Substitutions in a minibinder against a bacterial NifU domain protein

The target was the bacterial NIF system FeS cluster assembly NifU C-terminal domain-containing protein.

Target sequence: MPITVEISSIITRVETALEQIRPFLLEDGGDVELVEITDDLIVKVEFKGACKTCSMSSMTFTAGVEDAICKAAPEVIRVEAIKTPSLQ

Starting binder sequence: MIRLNEKERAEYIEKFFRFYGPLARLGRLMEGGASPEEVKRTYERTMNAAREFLAVLKKFDSDRLIPVLKEMMKEAERRVEEYLKRKAANQ

Predicted starting complex, target first:
Amino acid sequence: MPITVEISSIITRVETALEQIRPFLLEDGGDVELVEITDDLIVKVEFKGACKTCSMSSMTFTAGVEDAICKAAPEVIRVEAIKTPSLQ
Amino acid sequence: MIRLNEKERAEYIEKFFRFYGPLARLGRLMEGGASPEEVKRTYERTMNAAREFLAVLKKFDSDRLIPVLKEMMKEAERRVEEYLKRKAANQ
């Protein structure tokens, strides 16, 4: 099977984990979107809406979300949160 | 790393957000100058949820996150103590 099929399986598992996370974000007026999974198996997500974090909580948030995604797809190397540039 | 099934992952995620939500609120309350009573209440909720999440980390073999969680609990305690001291001094 081509590598595309293997990536598709990873994408599906990551999306399932994000769907489990989304309700908690929606309660605060936020959301999350899978932007891409790179060839290096880095998951890039974008947090949207009113999901603001303070400095005290931001590292904990990233670590917890990353661990949850890795529990669904252990092949993932890391998760990166990105911001969509306003110009796009 | 251990792959969790969907039910196990749902438990993990619920406990994480039950902790993370109050933690983030606690930070916002202190940055916004909230009353000592509201800060104390939110701090207690945060710490109770952190202990529950710690149990989940042990249950699901997430040992690498345990030091991260414990360090955040210490930092939250330190910042809340400093906040409450400053509020009392401004009486």

All structures and outcomes described here were predicted by computation, and none was measured experimentally.

Mutant 1. The starting binder received Asp61Gln, in a loop grazing target Lys71, and Met72Ser, in helix 3 against target Met56. The pair was predicted to strengthen binding greatly and was carried forward. Gln61 remained peripheral, whereas Ser72 formed a hydrogen bond to target Thr60. This pairing of small hydroxyl side chains may have helped, although neither substitution was tested alone.

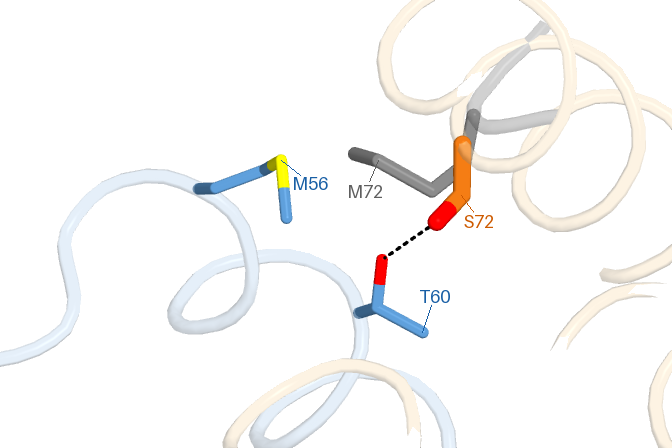
Met72Ser beside target Met56 and Thr60, with the old side chain gray, the new one orange and target residues blue. The close-ups each come from a single predicted structure, whose polar contacts are dashed; the text counts only contacts that most of the models share.

Mutant 2. Ile2Val shortened a residue of the N-terminal loop that rested on target Lys71. Predicted binding was essentially unchanged, and Ile2 was retained. Valine only brushed target Lys71 and Pro74, suggesting that close packing here contributed little.

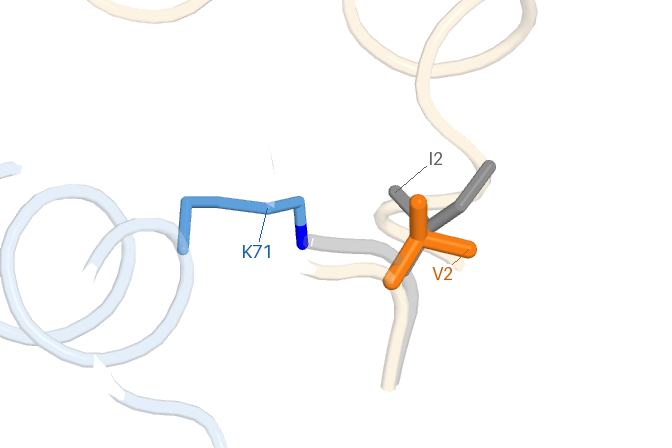
Ile2Val beside target Lys71.

Mutant 3. Phe16Arg replaced a helix 1 ring that lay against target Thr60, Phe61 and Gly64. It was predicted to destabilize the complex severely. The binder could not be placed reliably, probably because a flexible, charged side chain suited this largely nonpolar surface poorly.

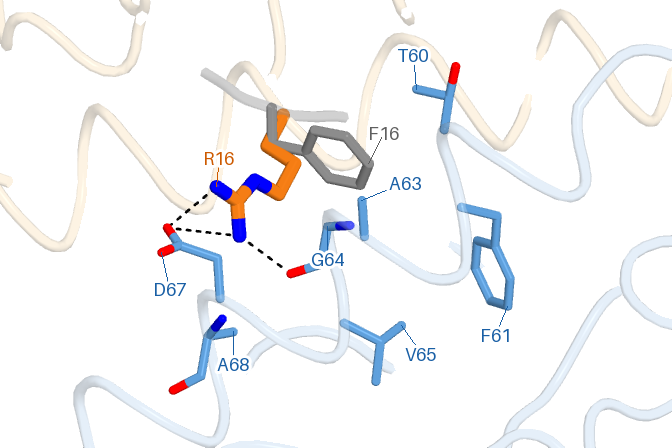
Phe16Arg with target Thr60, Phe61, Gly64 and their neighbors.

Mutant 4. Met1Asn changed the binder's first residue, which contacted target Cys70 and Pro74. The substitution was predicted to strengthen binding and joined the best design so far. Asn1 kept only a marginal contact with target Pro74, so the contacts did not explain the gain.

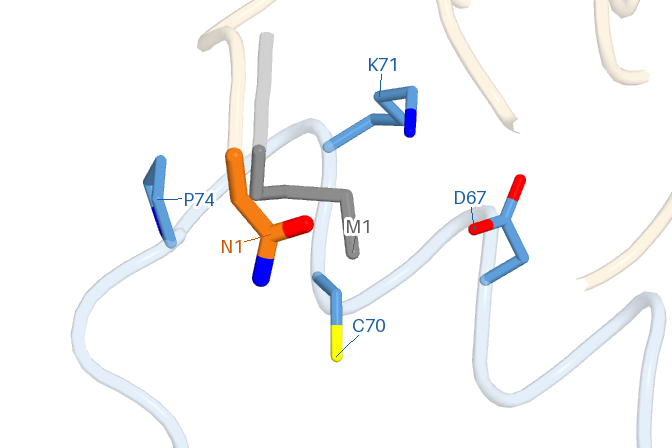
Met1Asn near target Cys70, Lys71 and Pro74.

Mutant 5. Arg9Leu in helix 1 was combined with Ser62Asp in a loop. Arg9 had hydrogen-bonded to target Gln20 and touched Ala72, while Ser62 had hydrogen-bonded to target Asp67 and Lys71. Predicted stability stayed about level, and the pair was not kept. Leu9 lay against target Ala17, Gln20 and Ala68. Asp62 formed a salt bridge with target Lys71 but approached the like charge of Asp67, so gains and losses may have cancelled.

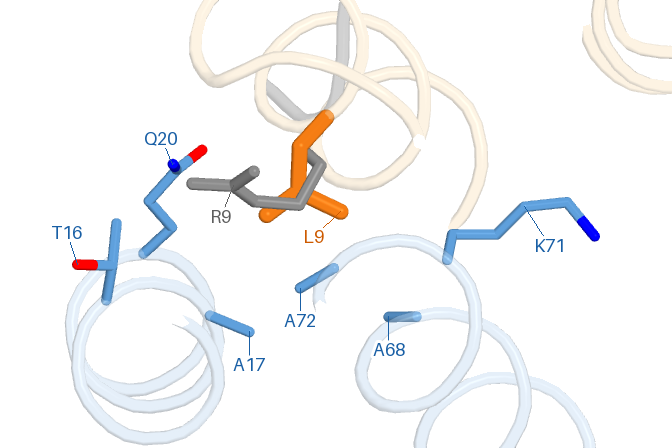
Arg9Leu among target Ala17, Gln20, Ala68 and Ala72.

Mutant 6. Phe17Gly removed a helix 1 ring nestled among target Ile21, Phe24, Leu25 and Phe61, and Ser62Arg replaced the serine bonded to target Asp67 and Lys71. Together they were predicted to weaken binding sharply. No dependable arrangement of the complex emerged. Uncovering the hydrophobic patch and placing glycine in a helix were plausible causes, but Arg62 could also have contributed.

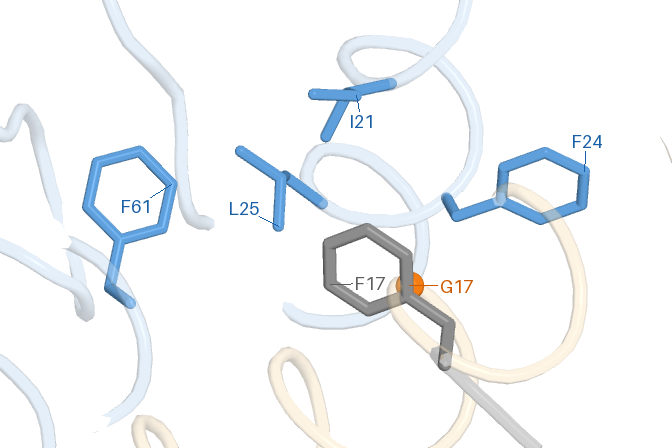
Phe17Gly with target Ile21, Phe24, Leu25 and Phe61.

Mutant 7. Leu4Gln altered a loop residue that held target Lys71 through packing and a hydrogen bond between backbones. Gly27Phe added bulk where helix 1 skimmed target Cys54 and Met56. A large destabilization was predicted. Neither new residue maintained a target contact, and binder Ile2 and Arg3 lost their packing on target Lys71 and Arg13, respectively. The N-terminal loop appeared to have loosened, though either substitution could have been responsible.

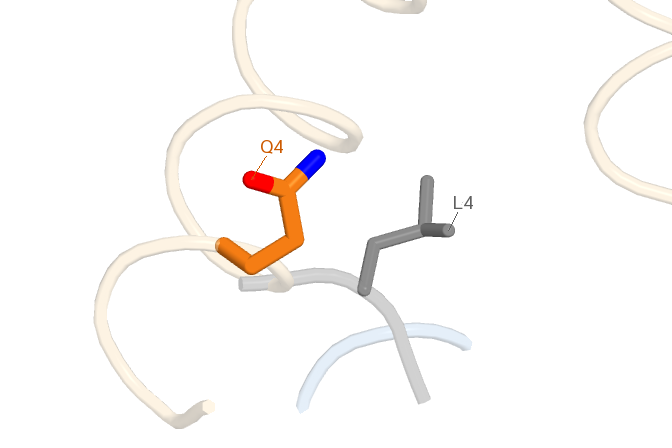
Leu4Gln, with the old binder overlaid on the new pose and no target residue close enough to draw.

Mutant 8. Glu6Gly and Phe19Gln both lay in helix 1, where the Glu6 backbone bonded to target Gln20 and Phe19 touched target Thr60. They were predicted to weaken binding greatly. Gly6 preserved the backbone bond, but Gln19 made no lasting contact, and binder Leu23 also left target Thr60. Reduced nonpolar cover, a more flexible helix or both may have been the cause.

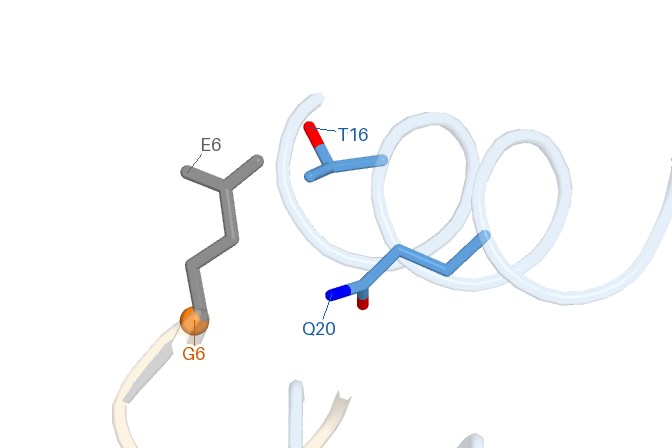
Glu6Gly near target Thr16 and Gln20.

Mutant 9. Phe16Tyr added a hydroxyl to the ring over target Thr60, Phe61 and Gly64, while Tyr20Phe removed one from the helix 1 ring on target Ser57 and Phe61. The exchange was predicted to destabilize the complex strongly. Tyr16 hydrogen-bonded to the backbone of target Phe61 but lost Thr60, and Phe20 retained only target Phe61. Accommodating the new hydroxyl may have disturbed packing, although the two effects were not separated.

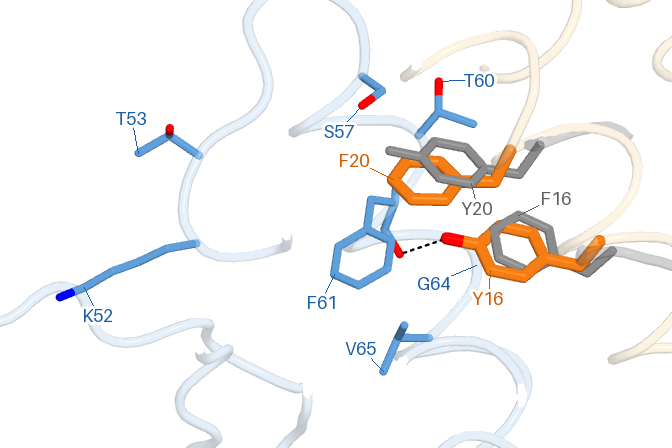
Phe16Tyr and Tyr20Phe with target Ser57, Thr60, Phe61 and Gly64.

Mutant 10. Phe17Trp enlarged the ring facing target Ile21, Phe24, Leu25 and Phe61, and Leu57Arg changed a helix 2 residue that just reached target Asp67. Much weaker binding was predicted. Trp17 kept the old partners and added target Gly64 and Val65, while Arg57 had no persistent partner. The binder shifted and lost packing in its N-terminal loop, possibly because tryptophan was too bulky, though an effect of Arg57 was not excluded.

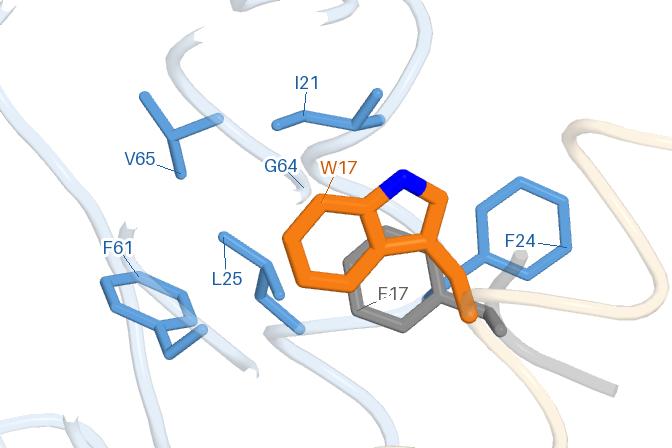
Phe17Trp among target Ile21, Phe24, Leu25, Phe61, Gly64 and Val65.

Mutant 11. Phe16Leu put a branched aliphatic side chain in place of the ring on target Thr60, Phe61 and Gly64. This was predicted to weaken binding. Leu16 touched target Gly64 and Val65 but neither Thr60 nor Phe61, and binder Leu23 also lost target Thr60. Hydrophobicity alone seemed insufficient, since a flat ring probably covered the helix surface at the glycine better.

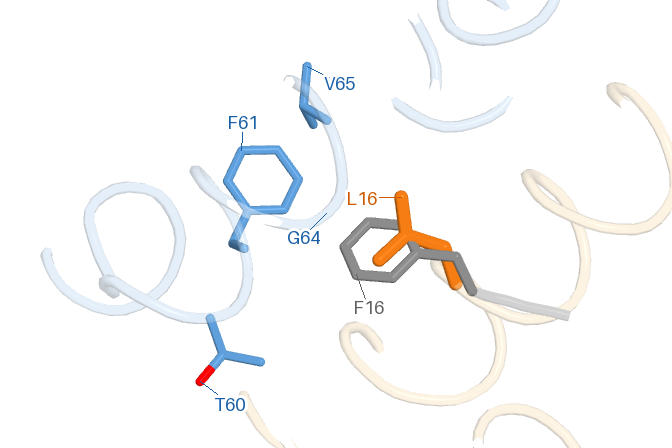
Phe16Leu with target Thr60, Phe61, Gly64 and Val65.

Mutant 12. Ile13Lys introduced a positive charge where helix 1 met target Gln20, Ile21, Phe24 and Ala68. It was predicted to destabilize the complex greatly, and no trustworthy binding mode was obtained. The likely cost was stripping water from a charged group in a mostly hydrophobic site.

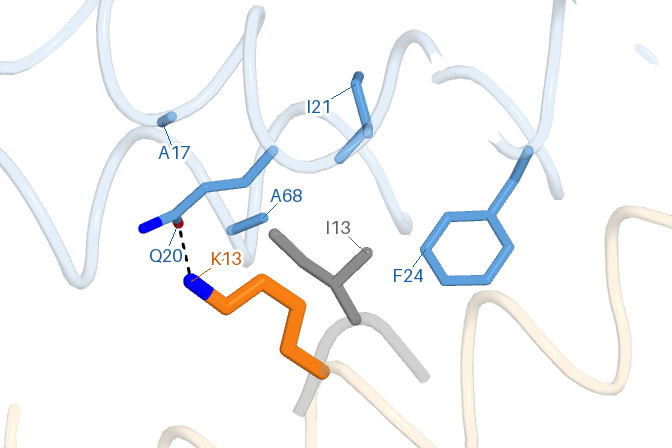
Ile13Lys among target Gln20, Ile21, Phe24 and Ala68.

Mutant 13. Arg3Met was paired with Arg9Leu. In the N-terminal loop, Arg3 had touched target Pro74 and the like-charged Arg13 while forming a salt bridge with Glu75; Arg9 had contacted target Gln20 and Ala72. The pair was predicted to stabilize the complex and entered the best design so far. Met3 gave up the salt bridge but still lay on target Arg13 and Pro74. Leu9 covered target Ala17, Gln20 and Ala72, and the backbone of binder Ala10 bonded to target Gln20. Relief of repulsion and better nonpolar packing may both have contributed.

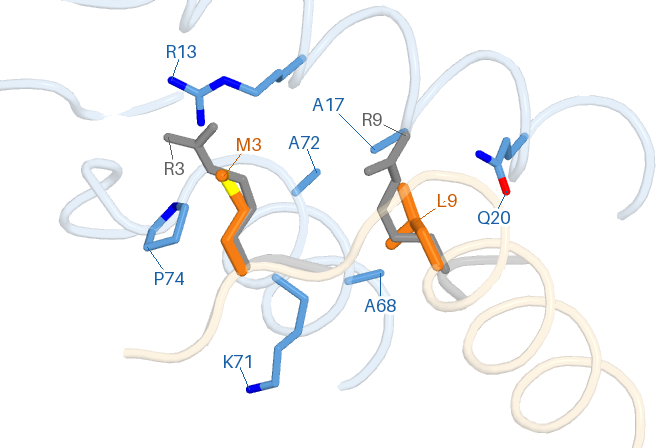
Arg3Met and Arg9Leu with target Arg13, Ala17, Gln20, Ala72 and Pro74.

Mutant 14. Ser62Phe replaced the loop serine that hydrogen-bonded to target Asp67 and Lys71. Binding was predicted to weaken relative to the best design so far. Phe62 found no stable contact, and the loss of both hydrogen bonds probably outweighed a new one between binder Arg79 and target Ser55.

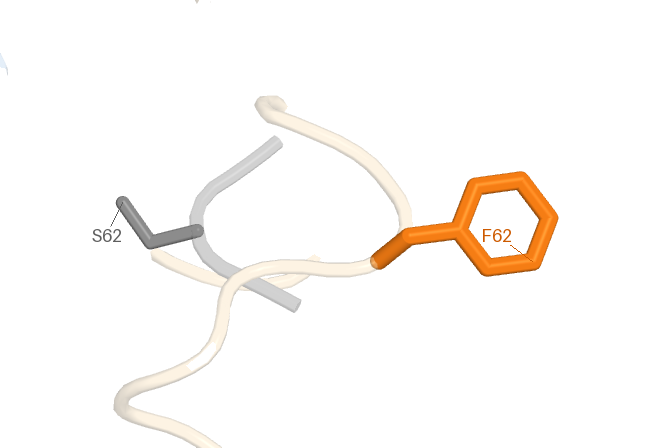
Ser62Phe, with the old binder superimposed on the new pose and no target residue within drawing range.

Mutant 15. Leu9Gln and Leu23Phe changed two helix 1 leucines, the first on target Ala17, Gln20 and Ala72, the second on target Met56, Ser57 and Thr60. They were predicted to destabilize the complex severely. Phe23 kept the same partners. Gln9 bonded to the backbone of target Ala68 but lost Ala17 and Ala72, and binder Met3, Glu6 and Ala10 each lost a contact. This pattern pointed tentatively to a poor fit of glutamine against the alanines.

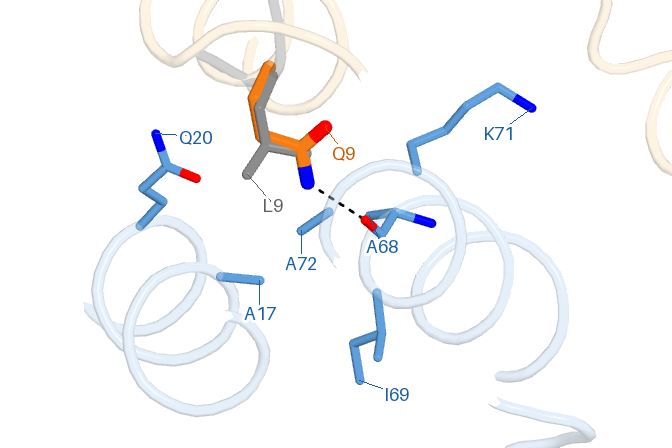
Leu9Gln among target Ala17, Gln20, Ala68 and Ala72.

Mutant 16. Glu6Leu, at a position touching target Thr16, accompanied Leu23Phe, over target Met56, Ser57 and Thr60. No appreciable change in binding was predicted, and neither was adopted. Leu6 grazed target Thr16 and Gln20, and Phe23 rested on target Ser57 and Thr60. New packing of binder Tyr20 and Ala24 on target Thr53 may have offset losses at target Met56. The tolerance of Phe23 here further implicated Gln9 in mutant 15.

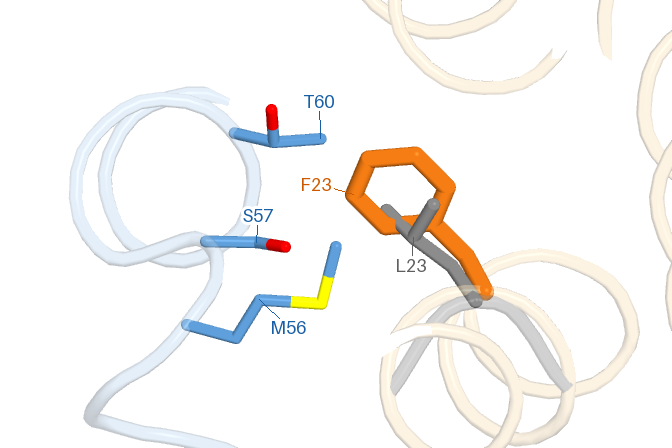
Leu23Phe beside target Met56, Ser57 and Thr60.

Mutant 17. Tyr20Leu removed the aromatic ring that contacted target Ser57 and Phe61. The complex was predicted to be about as stable as before, and Tyr20 stayed. Leu20 still reached target Phe61, suggesting that a ring was dispensable here. Contacts gained elsewhere with target Lys52 and Thr53 may have balanced those lost at Met56 and Thr60.

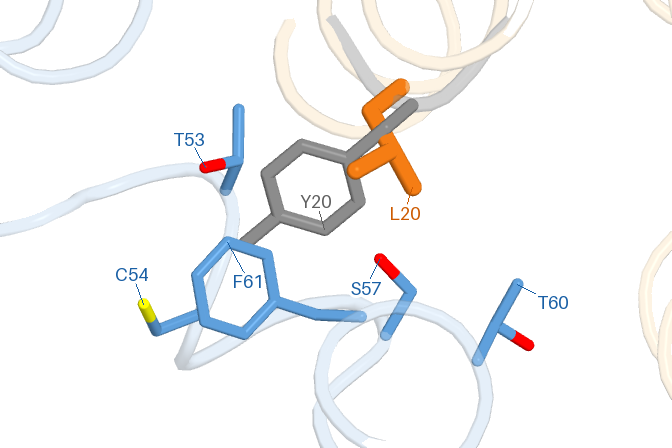
Tyr20Leu near target Thr53, Ser57, Thr60 and Phe61.

Mutant 18. Ile2Trp enlarged the loop residue on target Lys71, and Tyr20Gln placed an amide at the site facing target Ser57 and Phe61. The combination was predicted to weaken binding. Trp2 made only glancing contacts, Gln20 retained just target Phe61, and binder Leu23 and Leu26 lost packing. Glutamine may have suited the target ring less well than leucine did, but Trp2 could have shared the cost.

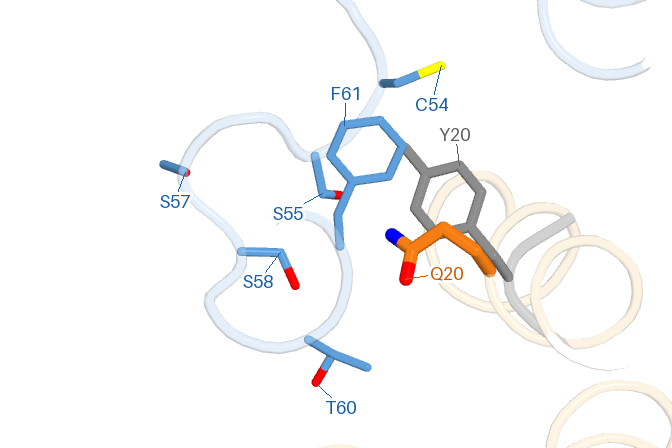
Tyr20Gln near target Ser57, Thr60 and Phe61.

Mutant 19. Ile13Asp placed a negative charge at the position surrounded by target Gln20, Ile21, Phe24 and Ala68. It was predicted to weaken binding drastically, and the binder's placement became uncertain. As lysine had fared similarly, this site appeared to reject charge of either sign.

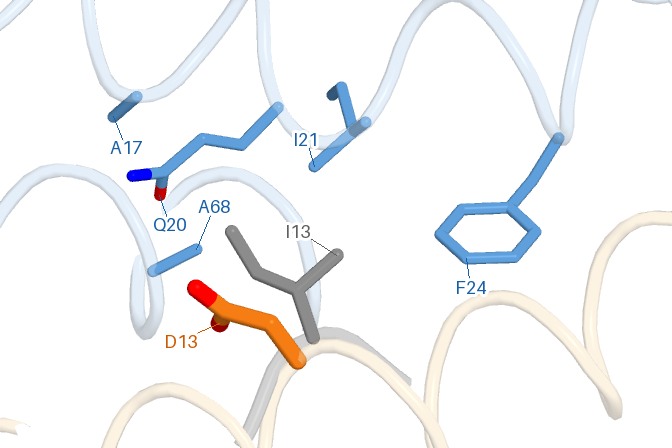
Ile13Asp among target Gln20, Ile21, Phe24 and Ala68.

The best design overall was mutant 13, which carried Met1Asn, Arg3Met, Arg9Leu, Asp61Gln and Met72Ser. It was predicted to bind far more strongly than the starting binder, and its interface was modelled with confidence.

Final binder sequence: NIMLNEKELAEYIEKFFRFYGPLARLGRLMEGGASPEEVKRTYERTMNAAREFLAVLKKFQSDRLIPVLKESMKEAERRVEEYLKRKAANQ

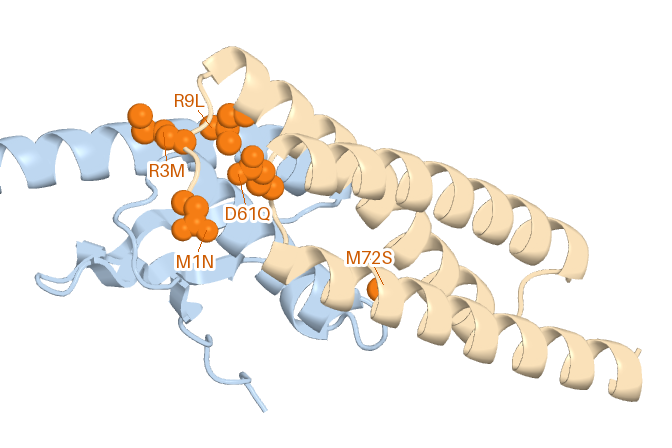
The final complex, with the target pale blue, the binder pale orange and side chains that differ from the start as orange spheres.

The predictions favored a hydrophobic face on binder helix 1, centered on isoleucine at position 13 and phenylalanines at 16 and 17, against target Ile21, Phe24, Leu25, Phe61, Gly64 and Ala68. Binder position 20 accepted tyrosine or leucine, and position 23 appeared to accept leucine or phenylalanine. Near the N terminus, nonpolar Met3 and Leu9 were jointly preferred to arginines, while Leu4 held target Lys71. Small hydroxyl side chains suited the polar sites, with binder Ser62 bonding to target Asp67 and Lys71, and binder Ser72, introduced alongside Gln61, to target Thr60.

The predictions disfavored charge at binder positions 13 and 16, loss of the ring at 16 and a bulky nonpolar residue at 62. Paired substitutions also argued, less conclusively, against tyrosine at 16, glycine or tryptophan at 17, and glutamine at 4, 9, 19 or 20. An added hydrogen bond did not ensure stronger predicted binding when nonpolar packing was lost along with it.